# Mutating an antibody Fv against a barstar domain protein

The starting design is an antibody Fv that sits across an acidic, helical face of a barstar (barnase inhibitor) domain-containing protein from Azonexus hydrophilus.

Target sequence: MADITVDVKKCQKTTDLLHHLGEALNFPDWYGANFDALFDCLCEASEPSCILLSGLANFATRQPQDFAILLEVLHAACAARAEAEAPLTILIDTPAANVAPWPDA

Starting design: VH: EVQLQQSGAELVRPGSSVKISCKGSGYYFELQYINWVKQRPGQGLEWIGQIAVKDDETNYNGKFKGKATLTADKSSSTAYMQLSSLTSEDSAVYFCASSSIVFNWVFQFWGQGTSVTVSS VL: DIVLTQSPASLTVSLGQRATISCRASESVYDDGKNYLHWYQQKPGQPPKLLIYRGKYRHSGIPARFSGSGSRTDFTLTINPVEADDVATYYCQQGRSIPTTFGGGTKLEIK

The two are predicted to dock like this:
């Protein structure tokens, strides 16, 4: 199932979410806690991963535009690694009701 | 997912103007940059310009400054390109294409194209 | 303006073989750890379709037989194995400098 679960229910600001992701996923020291760095770090992993992000509802409500950007980045990273030697799967538990429909990442 | 629907083909006279629309759907439209690309028959692709839907900031290829004017209407999720002082060199298919804030200049979604024919 | 030179202009391959398309930039498209070089496929009567972005990342839904490699000024799109559906013209594009520019295209045909 999920190799790692990252609980983000207390992350209300975008910077809090991005820092928490970097810590939970053990991103390198050069990770600057921005969406571009998040994409790069997700794409650099050499091992298959299945990651569950739980508790995104509060973030999605408080930061709807940044939530949409987050989903784009997660989807792009998963797509970039699809059919690769080390695929990435990201699962979320939050419906994207206030943004365009989005398949599970 | 962003979907882009362009207005229909145009047959116009030299010296006139034409305005092409590109209607988007989905929440992501306000977060998109709408780019316009020209393709003459049997030829490659030329970037004309970009408009940021959120704040109407534009960037133009200098080659098309004075020829193309880009606008957007957030309320209708529609971007527009007006081409002025038309000549036969403007006969082409014109595409709108969107890129996101994070992946700017990566044209992820494309309209179906609008054919403009400038003829006397 | 950054000029992108694609080679070859036309390529004919057999089904199941490898197709290799080159794109060379007049200036480096590398900045801050990223190569701003993208690849598109265009079939007659259709808009371009994004295949590869930033030199190597596949866009959503693009099969693994499409891959991109290279850095700075020299980039390659590889299609392996080539299938009948791959008959199209392929364009590279740089997003490093305004105006963003496209290569002249490479037409792929099956013999």
């Amino acid at each position: 199932m999920a190799d790692i679960t990252v609980d983000v229910k207390k992350c209300q600001k975008t910077t809090d979410l991005l820092h928490h992701l970097g810590e939970a996923l053990n991103f390198p020291d050069w990770y600057g806690a921005n969406f571009d760095a998040l994409f790069d770090c997700l794409c650099e992993a050499s091992e298959p991963s299945c990651i569950l992000l739980s508790g995104l509802a509060n973030f999605a409500t408080r930061q709807p535009q940044d939530f949409a950007i987050l989903l784009e980045v997660l989807h792009a990273a998963c797509a970039a690694r699809a059919e690769a030697e080390a695929p990435l799967t990201i699962l979320i538990d939050t419906p994207a009701a206030n943004v365009a429909p989005w398949p599970d990442a | 997912e962003v979907q882009l629907q362009q207005s229909g083909a145009e047959l116009v006279r030299p010296g006139s103007s034409v305005k092409i629309s590109c209607k988007g759907s989905g929440y992501y439209f306000e977060l998109q940059y709408i780019n316009w690309v020209k393709q003459r028959p049997g030829q490659g692709l030329e970037w004309i310009g970009q408009i940021a839907v959120k704040d109407d900031e534009t960037n133009y290829n200098g080659k098309f400054k004075g020829k193309a004017t880009l606008t957007a209407d957030k309320s209708s999720s529609t971007a527009y390109m007006q081409l002025s002082s038309l000549t036969s060199e403007d006969s082409a298919v014109y595409f709108c294409a969107s890129s996101s804030i994070v992946f700017n200049w990566v044209f992820q979604f494309w309209g179906q194209g609008t054919s403009v024919t400038v003829s006397s | 303006d950054i000029v992108l030179t694609q080679s070859p202009a036309s390529l004919t391959v057999s089904l199941g073989q490898r197709a290799t398309i080159s794109c060379r930039a007049s200036e480096s498209v590398y900045d801050d750890g990223k190569n701003y070089l993208h690849w598109y496929q265009q079939k007659p009567g259709q808009p371009p379709k994004l295949l590869i972005y930033r030199g190597k990342y596949r866009h959503s839904g693009i099969p693994a037989r499409f891959s991109g490699s290279g850095s700075r000024t020299d980039f390659t799109l590889t299609i392996n194995p080539v299938e009948a559906d791959d008959v199209a013209t392929y364009y590279c594009q740089q997003g490093r400098s305004i105006p963003t520019t496209f290569g002249g295209g490479t037409k792929l045909e099956i013999k």

The structures, and every verdict that binding rises, falls or holds, are computed rather than measured. Numbering runs sequentially along each chain, and antibody residues are labelled VH or VL.

At the centre, VH F103 rests against target F39, E72 and A76, VH V102 meets target V73, and VH S100 and VH Q108 hydrogen-bond to target E72. The light chain also covers target F39 and forms salt bridges to target D36 and D40. The best design so far is the parent sequence for each new design.

## CDR-H3 and the surrounding loops

VH S100→D + VH F103→K alters both the serine bonded to target E72 and the central ring. The pair is predicted to weaken binding severely, and no reliable pose emerges. Aspartate may repel target E72, while lysine would put a charge on a largely nonpolar patch.

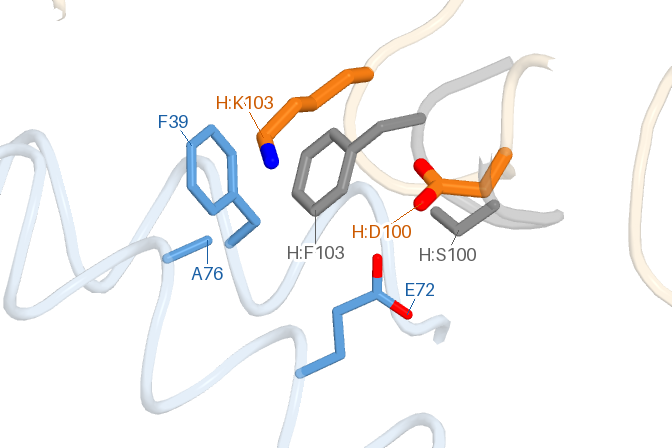
VH S100→D + VH F103→K near target F39, E72 and A76, with old side chains gray, new ones orange and target residues blue. Throughout, dashed lines are the polar contacts of just the one model drawn; some don't hold up in repeat predictions, and the text doesn't count them.

VH Y27→M + VH F103→L + VL Y57→M replaces the central ring and tyrosines that touch target N98, V99 and A100 (VH Y27) and target F39, C43 and A80 (VL Y57). Predicted binding diminishes sharply. The placement is uncertain, perhaps because aliphatic side chains cannot reproduce the broad aromatic cover around target F39.

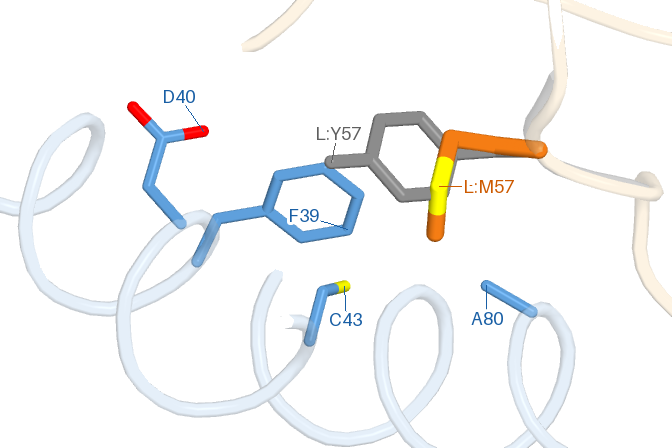
VL Y57→M, overlaid on the parent pose, near target F39, C43 and A80.

In VH L31→Y + VH S100→Y, the original leucine lies against target Q65 and the serine bonds to target E72. These mutations are predicted to diminish binding greatly. No dependable complex forms in the model; tyrosine may be too large for the serine's space.

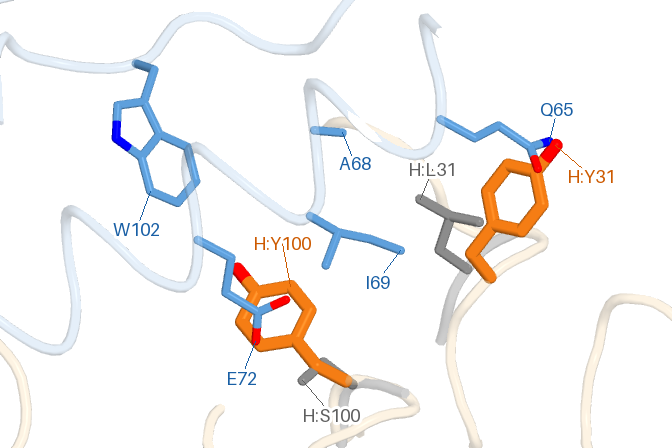
VH L31→Y + VH S100→Y, overlaid on the parent pose, near target Q65, I69 and E72.

VH Y27→D + VL H59→W changes the tyrosine along target N98 to A100 and a histidine that grazes target A79. Modelled binding weakens drastically, leaving the new contacts unresolved. Lost ring packing or added tryptophan bulk could be responsible.

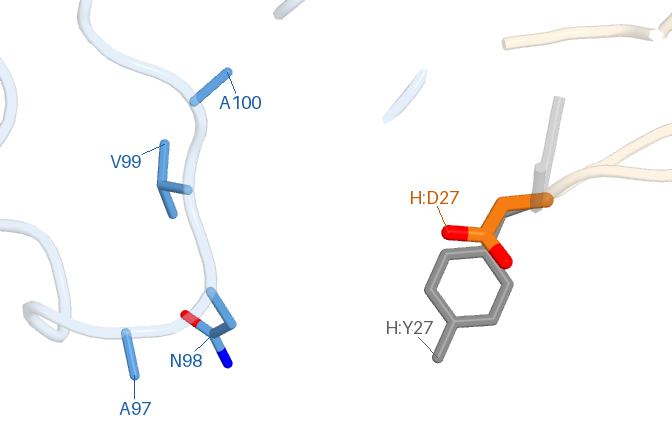
VH Y27→D beside target N98, V99 and A100.

VH Y27→F + VH L31→Q stays within CDR-H1, at residues touching target N98 to A100 and Q65, respectively. It is predicted to weaken binding. The phenylalanine shifts to target P101, while the glutamine lies against target Q65 and I69. These contacts may not repay the loss of the tyrosine's original seat.

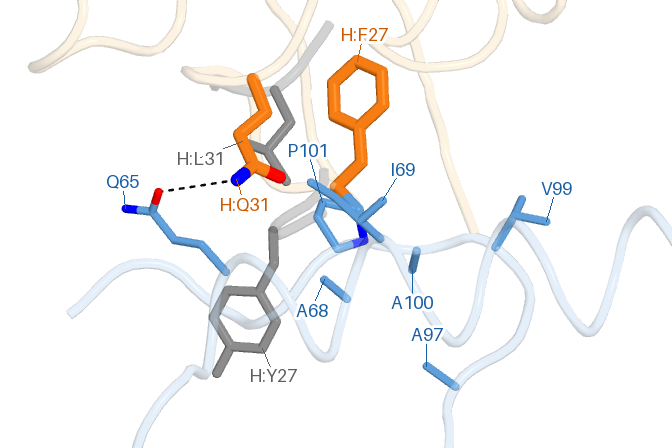
VH Y27→F + VH L31→Q near target Q65, I69, V99 and P101.

## CDR-L2 and the patch around target F39

VH S100→Q + VL Y57→N lengthens a partner of target E72 and removes the ring over target F39, C43 and A80. The prediction is much weaker binding, without a trustworthy pose. Small, polar asparagine probably covers this patch poorly, and glutamine may crowd the centre.

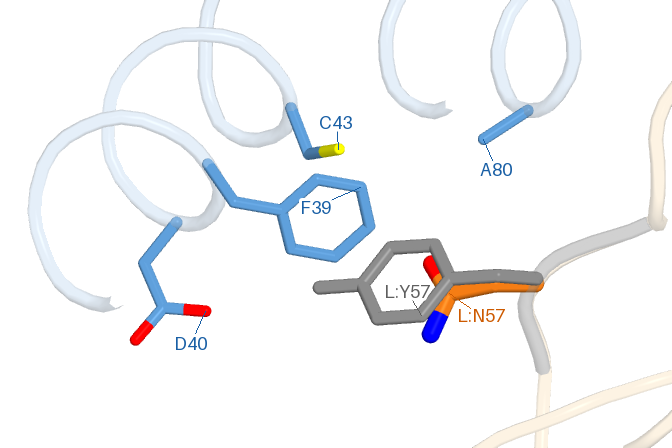
VL Y57→N, overlaid on the parent pose, near target F39, C43 and A80.

VL Y53→F + VL R58→T involves a framework tyrosine against target F39 and an arginine hydrogen-bonded to the backbone of target A82. Predicted binding is essentially unchanged, and the parent sequence stays. Phenylalanine keeps the contact, suggesting that the hydroxyl is dispensable, while threonine only brushes target A79 and A80. Elsewhere, VH Y27 loses target A100, and VL A64 loses its backbone hydrogen bond to target E83. The contacts do not explain why these losses cost so little.

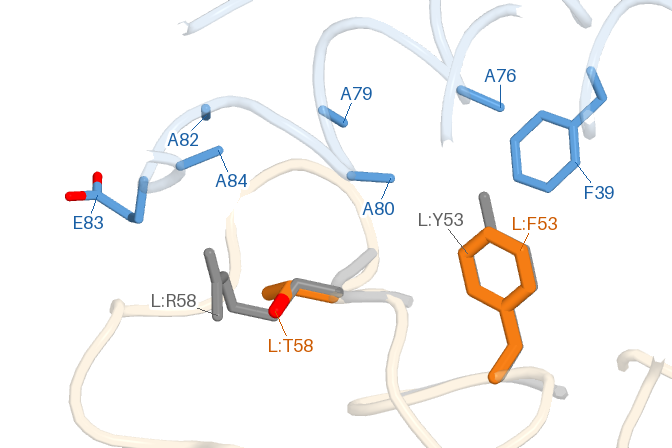
VL Y53→F + VL R58→T near target F39, A79, A80 and A82.

VH F103→Y + VL H59→I adds a hydroxyl to the ring on target F39, E72 and A76 and replaces the histidine near target A79. This is predicted to diminish binding steeply. The pose is unsettled; the hydroxyl may be hard to bury, though the isoleucine could also be responsible.

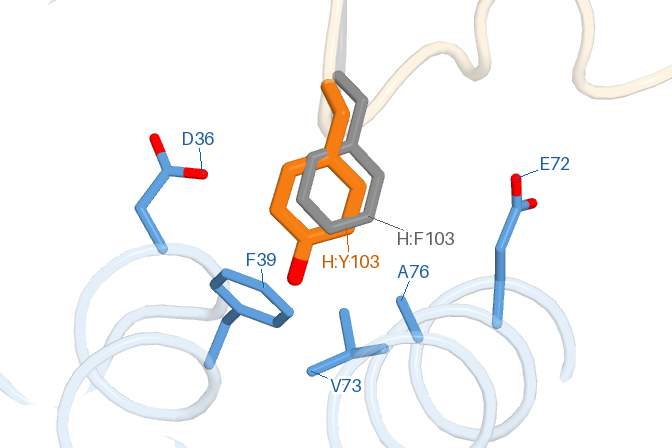
VH F103→Y among target F39, E72, V73 and A76.

## CDR-H1 and its links to the centre

VH Y28→I + VL D31→E exchanges a tyrosine against target A68 and A100 and an aspartate with no lasting target contact. Binding is predicted to hold about level, and neither mutation is kept. Isoleucine meets target V99, plausibly trading one nonpolar contact for another, and the glutamate remains unengaged.

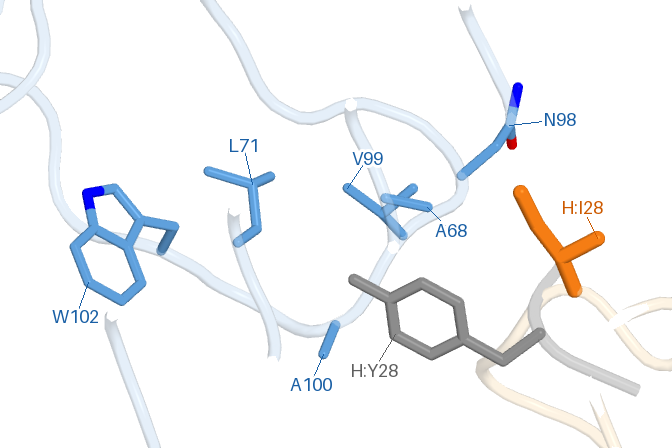
VH Y28→I near target A68, V99 and A100.

VH Y27→A + VH Y28→K + VH L31→D rewrites the CDR-H1 surface that meets target Q65, A68 and N98 to A100. Computed binding is far weaker, and the Fv cannot be placed reliably. Small or charged replacements probably strip away too much nonpolar surface.

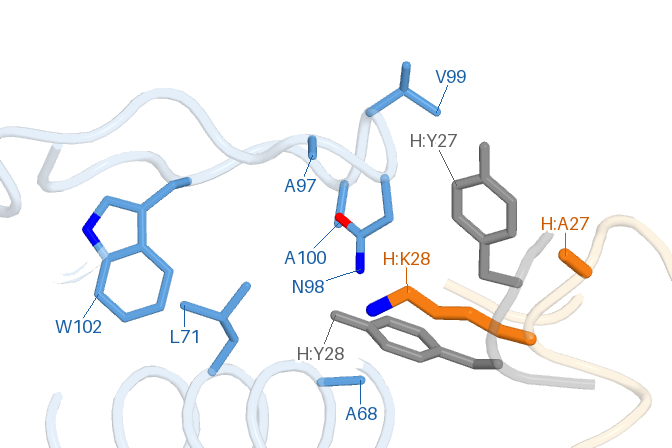
VH Y27→A + VH Y28→K near target A68, N98, V99 and A100.

VH Y27→R + VH F103→D puts charges in place of the ring along target N98 to A100 and the ring on target F39, E72 and A76. Together they are predicted to weaken binding greatly. New contacts are uncertain, but aspartate would likely lose packing and repel target E72.

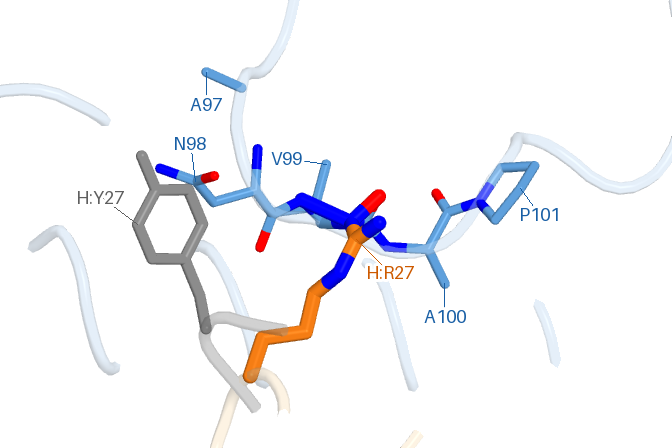
VH Y27→R beside target N98, V99 and A100.

With VH S100→N + VL Y57→A, the affected contacts are the bond to target E72 and the cover over target F39, C43 and A80. A large drop in predicted binding follows, with no clear pose. Alanine presumably leaves the patch bare, and asparagine may not match the serine's geometry.

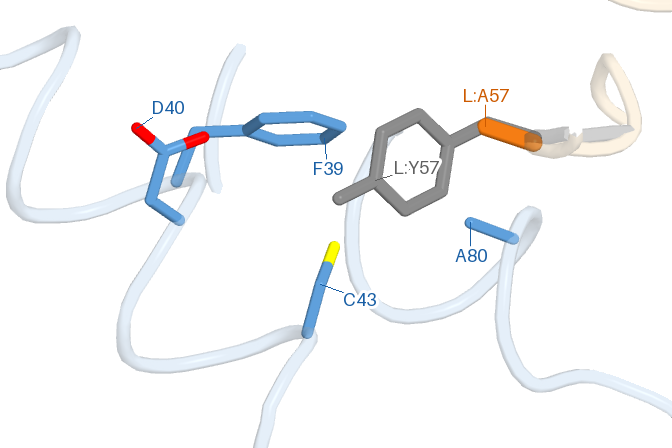
VL Y57→A, overlaid on the parent pose, near target F39, C43 and A80.

VH Y27→L + VH Y28→I + VH S100→A replaces the tyrosines along target A68 and N98 to A100 and removes the hydroxyl bonded to target E72. Binding is predicted to diminish severely, and the arrangement is unresolved. Since VH Y28→I is tolerated in an earlier design, suspicion falls more on the other mutations.

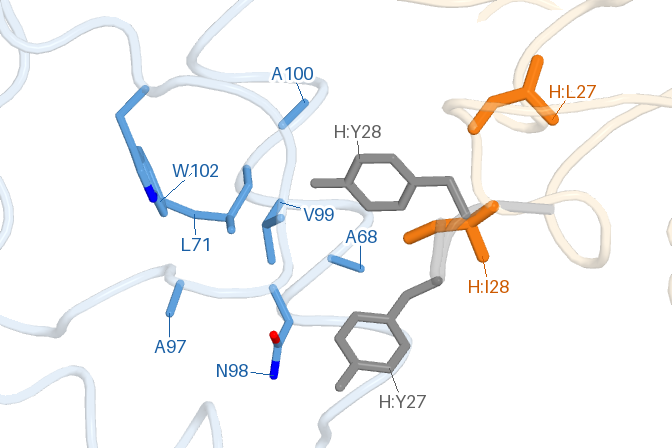
VH Y27→L + VH Y28→I near target A68, N98, V99 and A100.

## The target's acidic residues and the interface rim

VH I101→R + VL K34→R changes an isoleucine without a persistent target contact and a lysine salt-bridged to target D40. The pair is predicted to boost binding, and this design becomes the parent sequence. VL R34 keeps the bridge, while VH R101 lightly touches target F35 and I69. Added positive charge near an acidic helix may help, as may arginine's broader hydrogen bonding to a carboxylate, but neither mutation is tested alone.

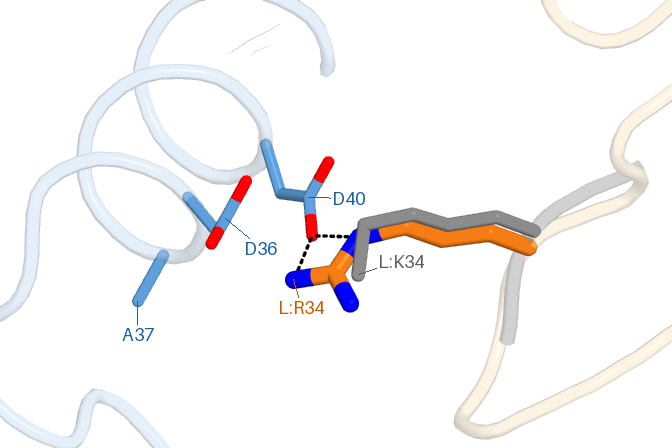
VL K34→R near target D36, A37 and D40.

VH Y28→I + VH S100→G + VL R34→K alters the tyrosine now against target A68 and V99, the serine bonded to target E72 and the arginine paired with target D40. Predicted binding weakens sharply, with no credible pose. Glycine may cost a hydrogen bond and loosen CDR-H3, and the return to lysine could contribute.

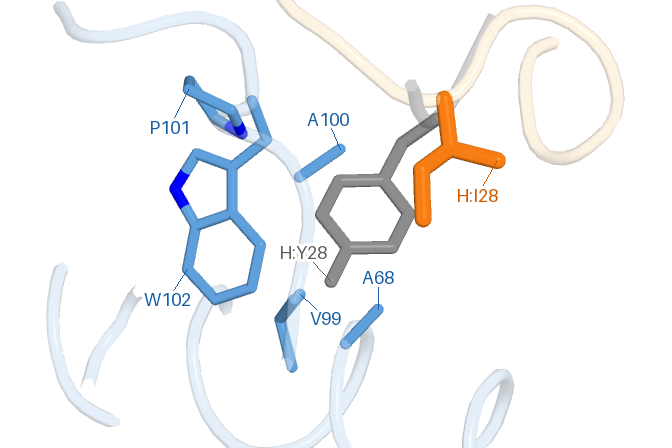
VH Y28→I, overlaid on the parent pose, near target A68 and V99.

VH S100→Y + VL S60→T replaces the serine bonded to target E72 and another that, in this parent sequence, skims target H75 and A79. The mutations are predicted to diminish binding greatly. Contacts cannot be assigned, but crowding by tyrosine seems a likelier cause than threonine's extra methyl group.

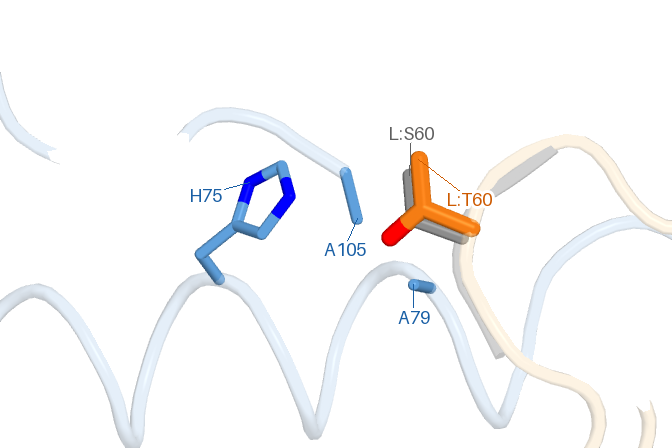
VL S60→T, overlaid on the parent pose, near target H75 and A79.

VH Y27→M + VH Y28→I + VH Q108→M changes, respectively, a tyrosine that now lacks steady contact, its neighbour against target A68 and V99, and a glutamine bonded to target E72. The combination is predicted to strengthen binding and is carried forward. Neither methionine engages the target steadily, and the isoleucine just grazes target A68, but VH R101 gains a salt bridge to target D36. The benefit may therefore be indirect, through a resettling of CDR-H3, and no single mutation can be credited.

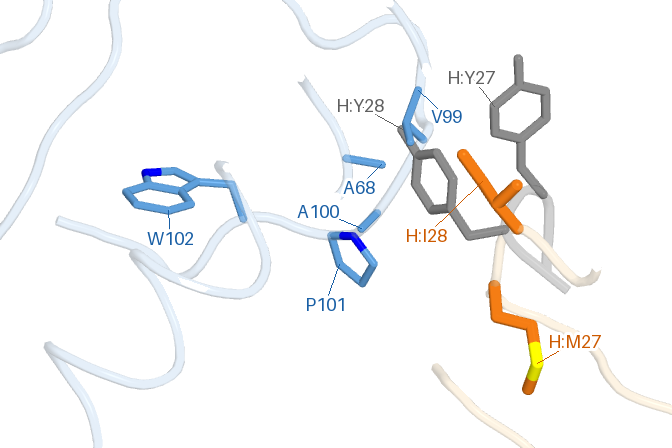
VH Y27→M + VH Y28→I near target A68, V99 and A100.

## The whole interface

The best design overall carries VH Y27→M + VH Y28→I + VH I101→R + VH Q108→M + VL K34→R, which together are predicted to boost binding greatly over the start.

Final design: VH: EVQLQQSGAELVRPGSSVKISCKGSGMIFELQYINWVKQRPGQGLEWIGQIAVKDDETNYNGKFKGKATLTADKSSSTAYMQLSSLTSEDSAVYFCASSSRVFNWVFMFWGQGTSVTVSS VL: DIVLTQSPASLTVSLGQRATISCRASESVYDDGRNYLHWYQQKPGQPPKLLIYRGKYRHSGIPARFSGSGSRTDFTLTINPVEADDVATYYCQQGRSIPTTFGGGTKLEIK

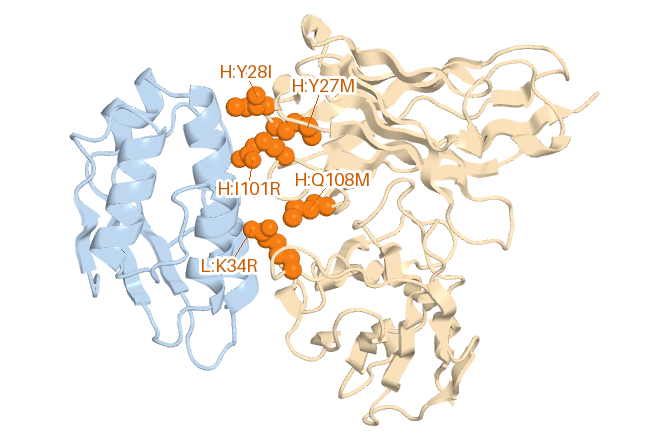
The final complex, with the target pale blue, the binder pale orange and side chains that differ from the start as orange spheres.

The predictions favor aromatic cover around target F39, supplied by VH F103, VL Y57 and VL Y53, where phenylalanine also appears acceptable. Beside it, they favor the small hydroxyl side chain of VH S100 bonded to target E72. Every design that replaces VH S100, VH F103 or VL Y57 is predicted to bind far more weakly, although each also carries other mutations.

Around this centre, the predictions favor positive side chains facing the target's acids: VH R101 with target D36, VL R34 with target D40, and VL K56 with target E44, which also hydrogen-bonds to VL Y57. Nonpolar VH V102 lies against target D36 and V73. At the rim, VH L31 and VH K54 hold target Q65, while VL S60, VL R58 and VL A64 meet target H75, A82 and E83, respectively.

VH positions 27, 28 and 108 can take nonpolar, non-aromatic side chains in a suitable combination. The predictions argue against loading CDR-H1 with charges, resizing VH S100, or trading the central rings for smaller or more polar groups.